# Shaping an antibody interface on a bacterial RidA protein

Target, a bacterial RidA family protein: MPRTTLRPKSLDFQPRPTYPYSPGTRGGGMIFTAGQVAWDETGEVTGIGDVAAQTRQTLKNVVAVLCEGGASVDDVIKCTVYLADIRDFKAMNAEFAKLFPTDPPARTTIQAKLAEPTMLVEIEAVAWVGS

Starting antibody Fv: VH: QVQLVQSGAEVKKPGSSVKVSCKASGGIFSHHAIHWVRQAPGQGLEWMGGILSVFDKTDYNQRFKGRVTITADESTSTAYMELSSLRSEDTAVYYCARENGLLSPDRYLAYWGQGTLVTVSS VL: DIVMTQTPLSLSVTPGQPASISCRSSQSLLKEYLGNSLHWYLQKPGQSPQLLIYFASNRASGVPDRFSGSGSGTDFTLKISRVEAEDVGVYYCMQFLEYPLTFGQGTKLEIK

Predicted structure:
Amino acid sequence: MPRTTLRPKSLDFQPRPTYPYSPGTRGGGMIFTAGQVAWDETGEVTGIGDVAAQTRQTLKNVVAVLCEGGASVDDVIKCTVYLADIRDFKAMNAEFAKLFPTDPPARTTIQAKLAEPTMLVEIEAVAWVGS
Amino acid sequence: QVQLVQSGAEVKKPGSSVKVSCKASGGIFSHHAIHWVRQAPGQGLEWMGGILSVFDKTDYNQRFKGRVTITADESTSTAYMELSSLRSEDTAVYYCARENGLLSPDRYLAYWGQGTLVTVSS
Amino acid sequence: DIVMTQTPLSLSVTPGQPASISCRSSQSLLKEYLGNSLHWYLQKPGQSPQLLIYFASNRASGVPDRFSGSGSGTDFTLKISRVEAEDVGVYYCMQFLEYPLTFGQGTKLEIK
């Protein structure tokens, strides 16, 4: 099956950036999101200095991509979490747990320098919607 | 079992505010969007807005921008709709309604509260 | 905003006879991977609206099979194969493709 682009309205910033990636893709019963950060509908990073608020916005953006591809949070099989500062693990984890209260997906959490200094958290997800 | 129970009828004067509550049971409260829909006497249904509390996400019908505030209290599983600067044309039955799924693209208003009559008269 | 137009606005039916209600949207409600984001509600006299049909053609739990929905894109139909006295009320279509959520004007069904 050819790859299709997933670009929910909330992540279709205007003017559209010319960067060579999609917010998400669907193919072969799989959905992959790009790494999402705490951008709001205007494309501005929100929750400056507040990792809990940024995690919440980032997860909202991940869910928007999943929904565009016809998936729910229950279809997520893997997340990868990138923290600018690993000491924020507990605050990030509290917000993550709200989204996955039971039977959470597989997860990797690491510290990494993100693309902009105001970005405290980046999350990507993989979901299965095949038969 | 999903149940939505709203606060009782209110009589208000023009220029005042009203706050209607909607207590939801069944499911994970924060994962289901709660919407508010009103119906003036003898009229159709009009969507006012909604809240998805897991993401602190609110959406409003622009017709009510600046007059409606929708909030939720996760500890009591209760959503609230506050309408300010009331006018006689705001006399209506106000319904809360809940979406069917848990953060799912399959979205529709599956469950409805009993309605709250708000009468605005001088 | 997506405008939802119902016809007829009023319908008087002899018990046992069929009824048909049309709903037309100002733009397509078909969403890739999801289907048609068009839903039907019945509001019986003195009651809250209740879900009848979701995603154009799926009957909600407890809805009799004499109710059926069809259509795609911009044109949708709700049919009642044999109207019964308990079917009296106002029928609404609603779109959930985008905000603001919008309803048709309603179709009042009465028994002749």

The heavy chain meets a helical face of the target, where L59, V63, V73 and L99 offer hydrophobic surface beside K60 and K98. It also follows the turn from target C67 to S72, while the light chain meets a rim formed by target T4, R26, E68 and G69. Numbering runs sequentially along each chain.

All structures and outcomes here are computed predictions, plausible but untested by experiment. Each design is made from the current lead and compared with it, beginning with the starting Fv.

## The helical face

What happens with heavy-chain F55H/L103I? F55 rests on target L59, K60, V63 and L99, and L103 on target V73 and L99. Predicted affinity falls sharply. The design cannot be placed reliably; a more polar ring may suit this surface poorly, but neither mutation can be blamed alone.

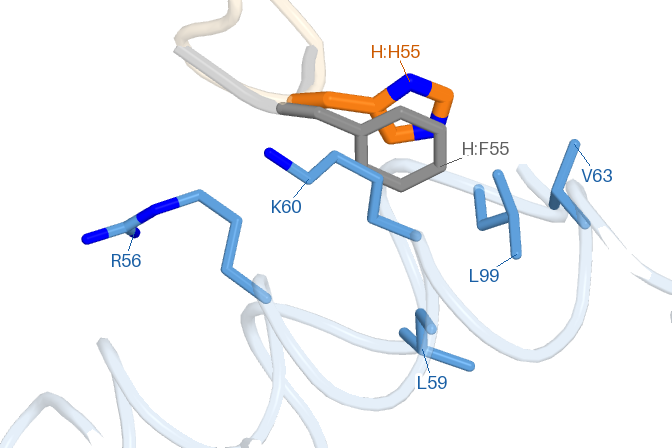
Heavy-chain F55H is laid onto the earlier pose, with the old side chain gray, the new one orange, and target L59, K60, V63 and L99 blue. In every panel, a dashed line is a polar contact in that particular model; the text follows the consensus of the predictions, so the two can differ.

How does heavy-chain H31R fare with light-chain N36D? The histidine hydrogen-bonds to the backbone of target K98 and touches L99 and P101, while the asparagine has no steady partner. The pair is computed to be unfavorable. No dependable pose emerges to explain why.

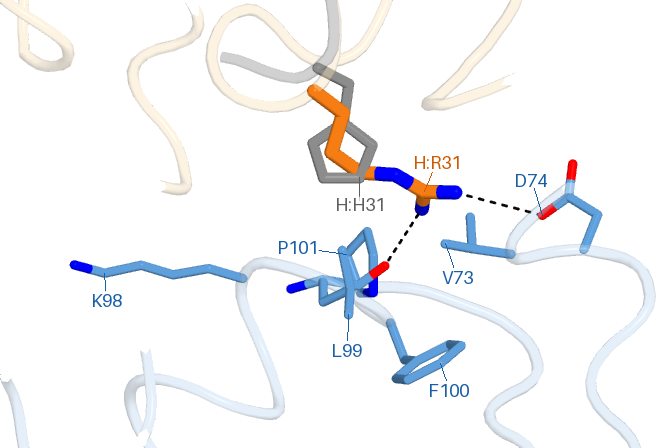
Heavy-chain H31R is shown beside target K98, L99 and P101.

What follows from enlarging two hydrophobic residues with heavy-chain V54I/L102F? The valine leans on target K98, and the leucine only grazes target S72 and V73. There is a large predicted gain, and this design becomes the current lead. Heavy-chain I54 reaches target K98 and L99, and heavy-chain F102 covers target V73 and L99. Nearby, heavy-chain L103 adds target V63, while heavy-chain H31 leaves target L99. Together the mutations probably fill the hydrophobic patch more completely.

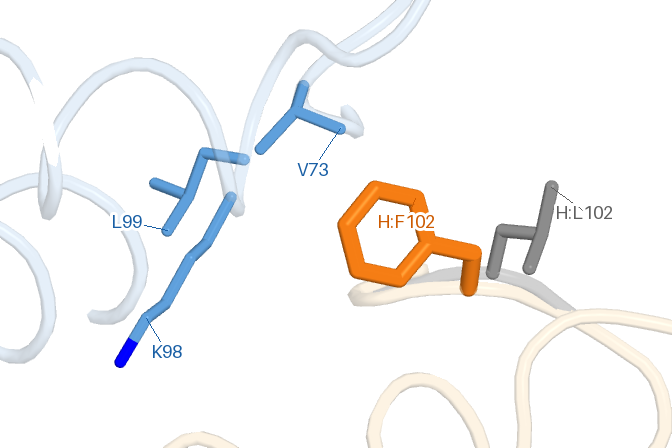
Heavy-chain L102F appears with target V73, K98 and L99.

And heavy-chain L103Q, where the leucine lies against target V63, V73 and L99? This design is far inferior by the score. Glutamine keeps only the V63 contact, suggesting that a polar amide is a poor match for this nonpolar surface.

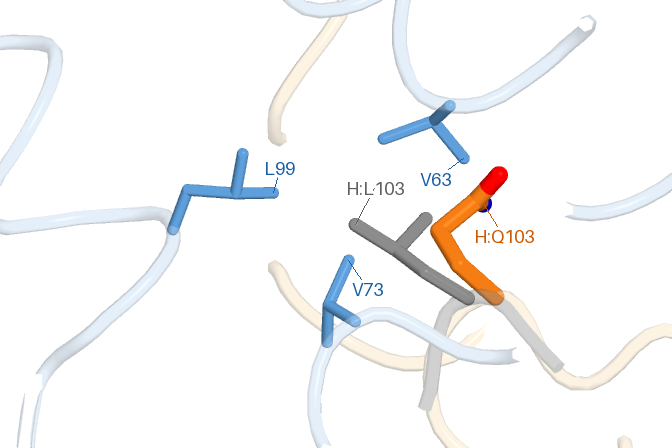
Heavy-chain L103Q is drawn with target V63, V73 and L99.

## The turn and its surroundings

How does heavy-chain S104F combine with light-chain Y33Q? The serine brushes target C67 and S72; the tyrosine hydrogen-bonds to target T4 and lies on R26 and G69. The predicted loss is large. With the pose uncertain, crowding at the turn and removal of the tyrosine ring are both possible causes.

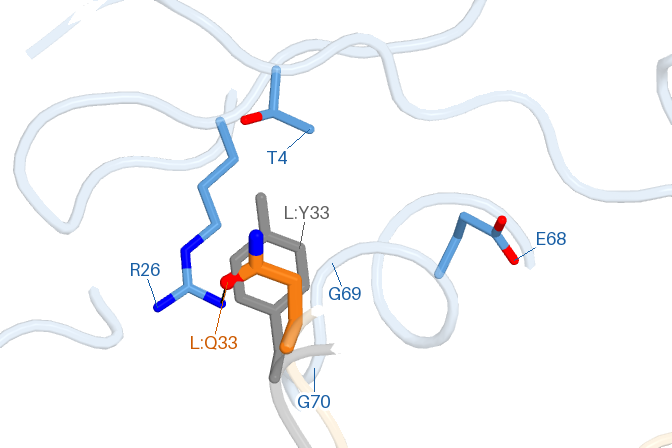
Light-chain Y33Q is shown near target T4, R26 and G69.

What does heavy-chain K57Y/P105I do? The lysine touches target K60, and the proline sits against target C67, G70, A71 and S72. Predicted affinity falls. Tyrosine keeps the K60 contact, isoleucine loses S72, and heavy-chain F55 trades target V63 for R56. Proline's compact ring may fit the turn better, though either mutation could be responsible.

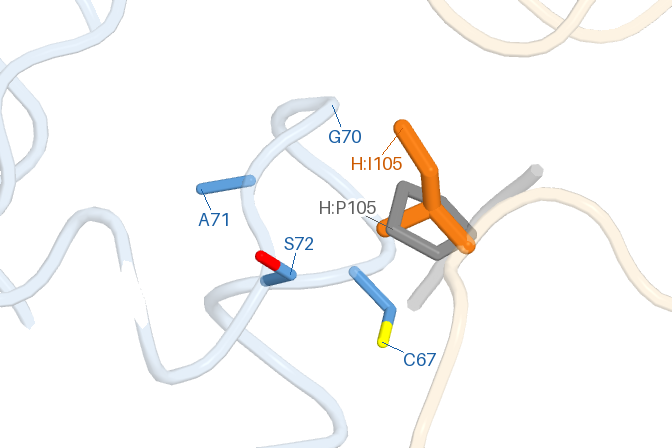
Heavy-chain P105I appears beside target C67, G70, A71 and S72.

What if heavy-chain P105D and light-chain Y33E introduce acids? They replace the proline on the target's turn and the tyrosine on target T4, R26 and G69. The combination is computed to be strongly unfavorable. It yields no trustworthy pose, perhaps because charged groups are costly to bury where the rings sat.

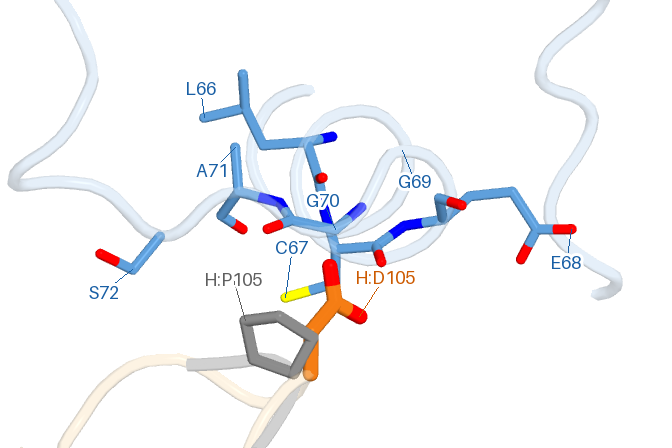
Heavy-chain P105D is overlaid on the earlier pose beside target L66 through S72.

What about heavy-chain N100D with light-chain E32G, when neither original residue steadily touches the target? Predicted affinity drops steeply. The pose is unresolved, and direct contacts offer no explanation; altered loop shape is one possibility.

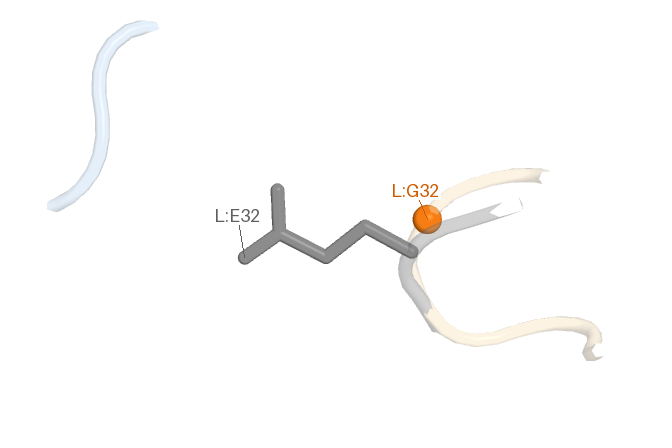
Light-chain E32G is shown with no target residue close enough to draw.

## The hydrophobic patch and the light-chain rim

How does heavy-chain F55M compare, exchanging the ring on target L59, K60, V63 and L99 for a flexible side chain? It brings a large predicted loss. No reliable placement is found, but this single mutation suggests that the site needs phenylalanine's shape as well as its hydrophobicity.

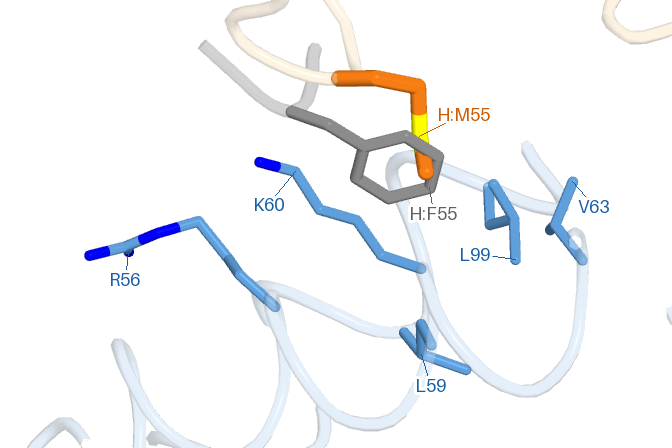
Heavy-chain F55M is drawn with target L59, K60, V63 and L99.

What comes of light-chain Y33L, which replaces the tyrosine spanning target T4, R26 and G69? By the score, the design is far inferior. Leucine retains R26 and G69 but loses the hydrogen bond to T4. A broad ring that reaches across this rim probably fits better.

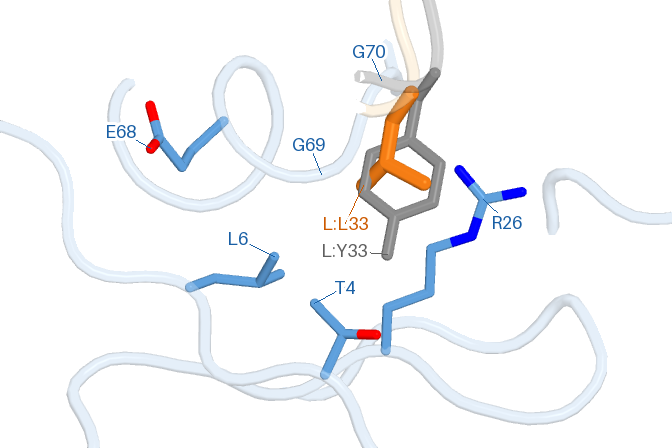
Light-chain Y33L appears with target T4, R26 and G69.

What is the effect of light-chain L34I, at a leucine that merely skims target G70? Predicted affinity rises, and the mutation joins the current lead. Isoleucine only brushes target C67 and G70, but heavy-chain L103 gains a backbone-to-backbone hydrogen bond with target V73. The benefit may be indirect, with branching near the backbone helping to settle the loops.

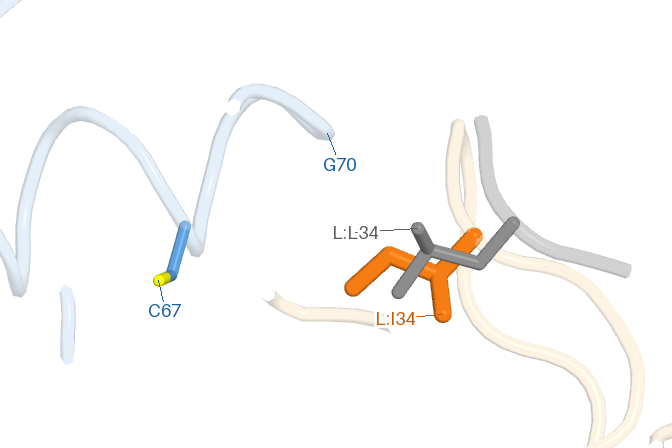
Light-chain L34I is shown beside target C67 and G70.

What happens when heavy-chain F102L returns the ring on target V73 and L99 to leucine? The result is a predicted loss. Leucine just grazes target S72 and V73. Heavy-chain F55 loses target L99 and heavy-chain L103 loses target V63, although heavy-chain H31 regains target L99. The ring therefore seems to contribute in its own right, perhaps partly by supporting its neighbors.

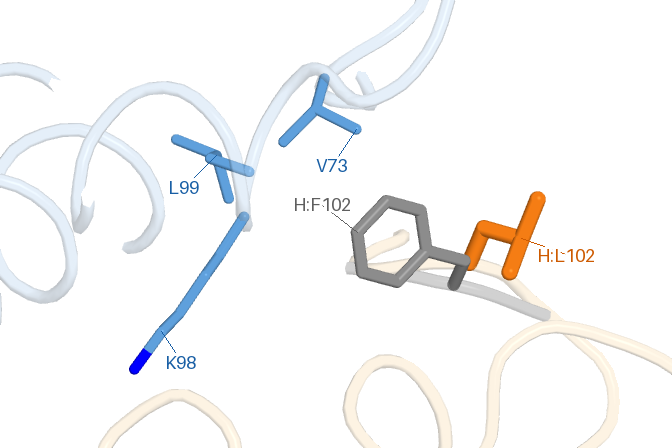
Heavy-chain F102L appears beside target V73, K98 and L99.

## The CDR-H2 and CDR-L1 contacts

How does heavy-chain I54Q/D56Y fare? In the current lead, the isoleucine contacts target K98 and L99, and the aspartate forms a salt bridge with target R56. The pair is computed to be highly unfavorable. Glutamine makes only glancing contact, and tyrosine rests on R56 without pairing charges. Heavy-chain F55 loses target L99, while heavy-chain L103 loses target V63 and its backbone bond to V73. Looser packing and the missing salt bridge may both matter.

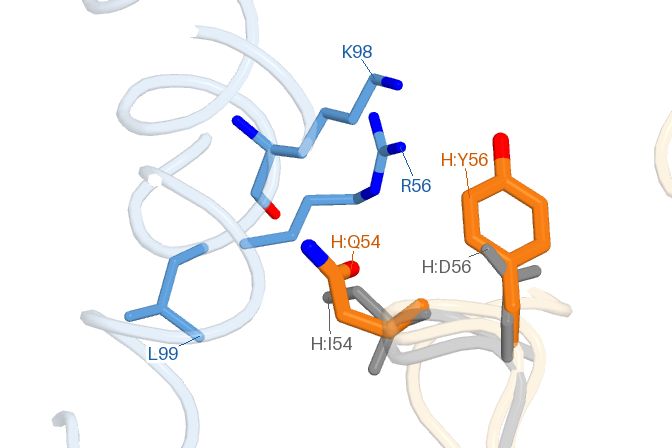
Heavy-chain I54Q/D56Y is drawn with target R56, K98 and L99.

What about heavy-chain K57T with light-chain Y33W? The lysine lies against target K60; the tyrosine hydrogen-bonds to target T4 and covers R26 and G69. This design is superior by the score and becomes the current lead. Threonine hydrogen-bonds to target K60, tryptophan spreads over target T4, R26 and G69, and light-chain E98 gains a salt bridge with target K9. Less charge repulsion and a broader ring could each help, but their effects are not separated.

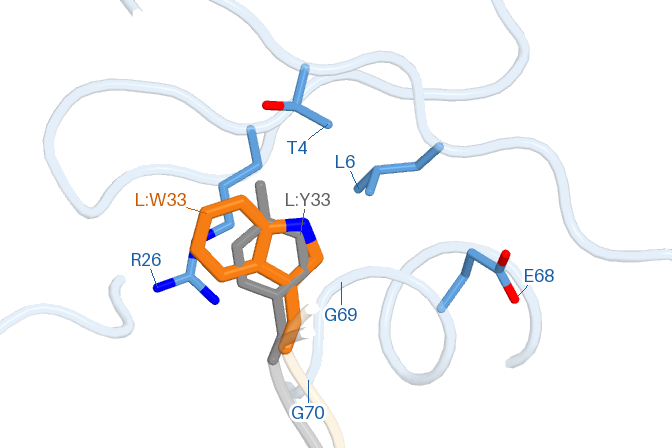
Light-chain Y33W is shown with target T4, R26 and G69.

Where does heavy-chain I54D with light-chain W33Q rank? The isoleucine meets target K98 and L99, and the tryptophan covers the target's rim. Predicted affinity falls a long way. The model settles on no clear pose, plausibly because two separate packing surfaces turn polar at once.

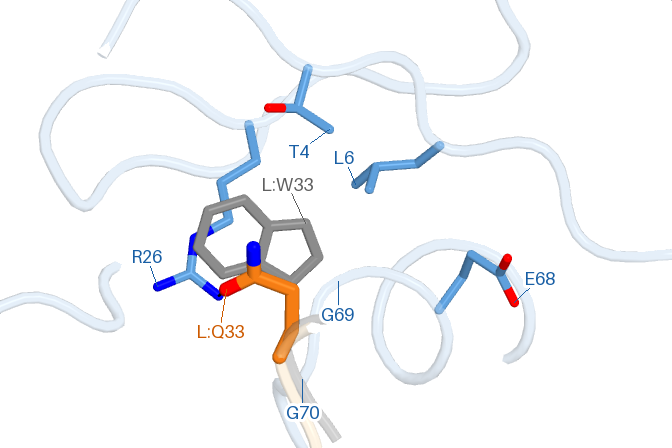
Light-chain W33Q appears near target T4, R26 and G69.

What if heavy-chain I54W/F55Q shifts the aromatic residue by one position? The isoleucine touches target K98 and L99, and the phenylalanine touches target L59, K60, V63 and L99. A large predicted loss follows. Tryptophan keeps only L99 and glutamine only K60, and both the salt bridge to target R56 and the backbone bond to target V73 disappear. A neighboring ring apparently cannot stand in for the phenylalanine.

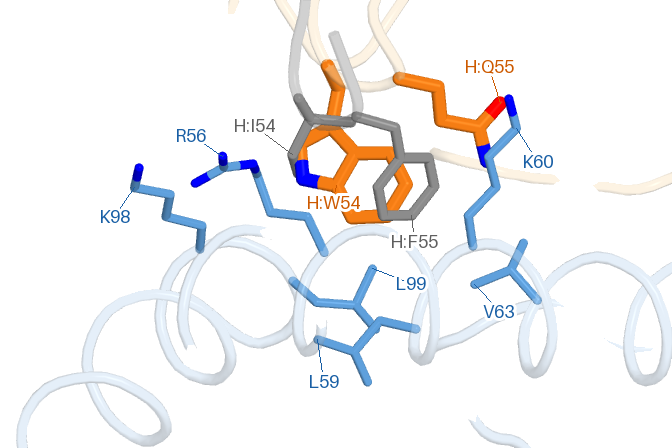
Heavy-chain I54W/F55Q is drawn with target R56, L59, K60, V63, K98 and L99.

How does light-chain I34T compare, where isoleucine lightly touches target C67, E68 and G70? Predicted affinity is essentially unchanged, and the current lead keeps isoleucine. Threonine still brushes C67 and G70. Both side chains branch near the backbone, so shape may matter more here than hydrophobicity.

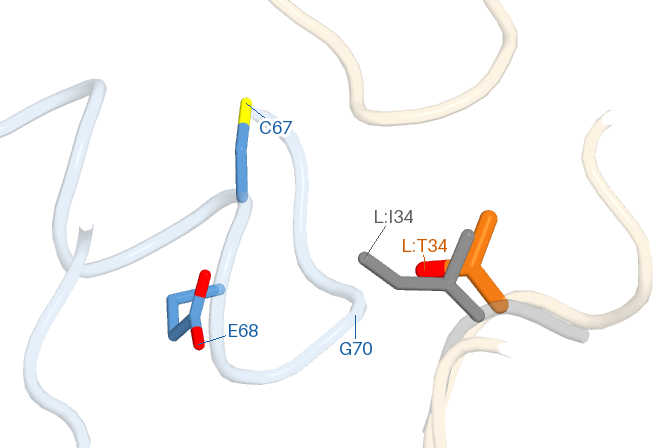
Light-chain I34T is shown beside target C67, E68 and G70.

## The whole interface

The best design carries heavy-chain V54I/K57T/L102F and light-chain Y33W/L34I, with a large predicted gain over the start.

Its sequence: VH: QVQLVQSGAEVKKPGSSVKVSCKASGGIFSHHAIHWVRQAPGQGLEWMGGILSIFDTTDYNQRFKGRVTITADESTSTAYMELSSLRSEDTAVYYCARENGFLSPDRYLAYWGQGTLVTVSS VL: DIVMTQTPLSLSVTPGQPASISCRSSQSLLKEWIGNSLHWYLQKPGQSPQLLIYFASNRASGVPDRFSGSGSGTDFTLKISRVEAEDVGVYYCMQFLEYPLTFGQGTKLEIK

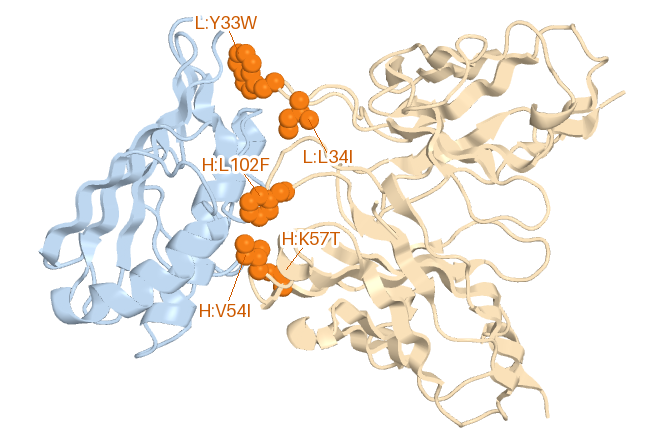
The final complex shows the target in pale blue, the antibody in pale orange, and side chains that differ from the start as orange spheres.

The predictions favor close hydrophobic packing around target V63, V73 and L99: phenylalanines at heavy-chain 55 and 102, leucine at 103 and, less certainly, isoleucine at 54. On the rim they favor a large aromatic residue at light-chain 33, with isoleucine or threonine at 34.

Around these anchors, the best model sets heavy-chain P105 against the turn, pairs heavy-chain D56 and T57 with target R56 and K60, and pairs light-chain K31 and E98 with target E68 and K9. None of these supporting residues is tested alone.

The predictions argue against polar side chains on the hydrophobic patch and against trading the aromatic anchors for nonaromatic residues, even hydrophobic ones. They also call for care with loop residues that make no steady contact with the target.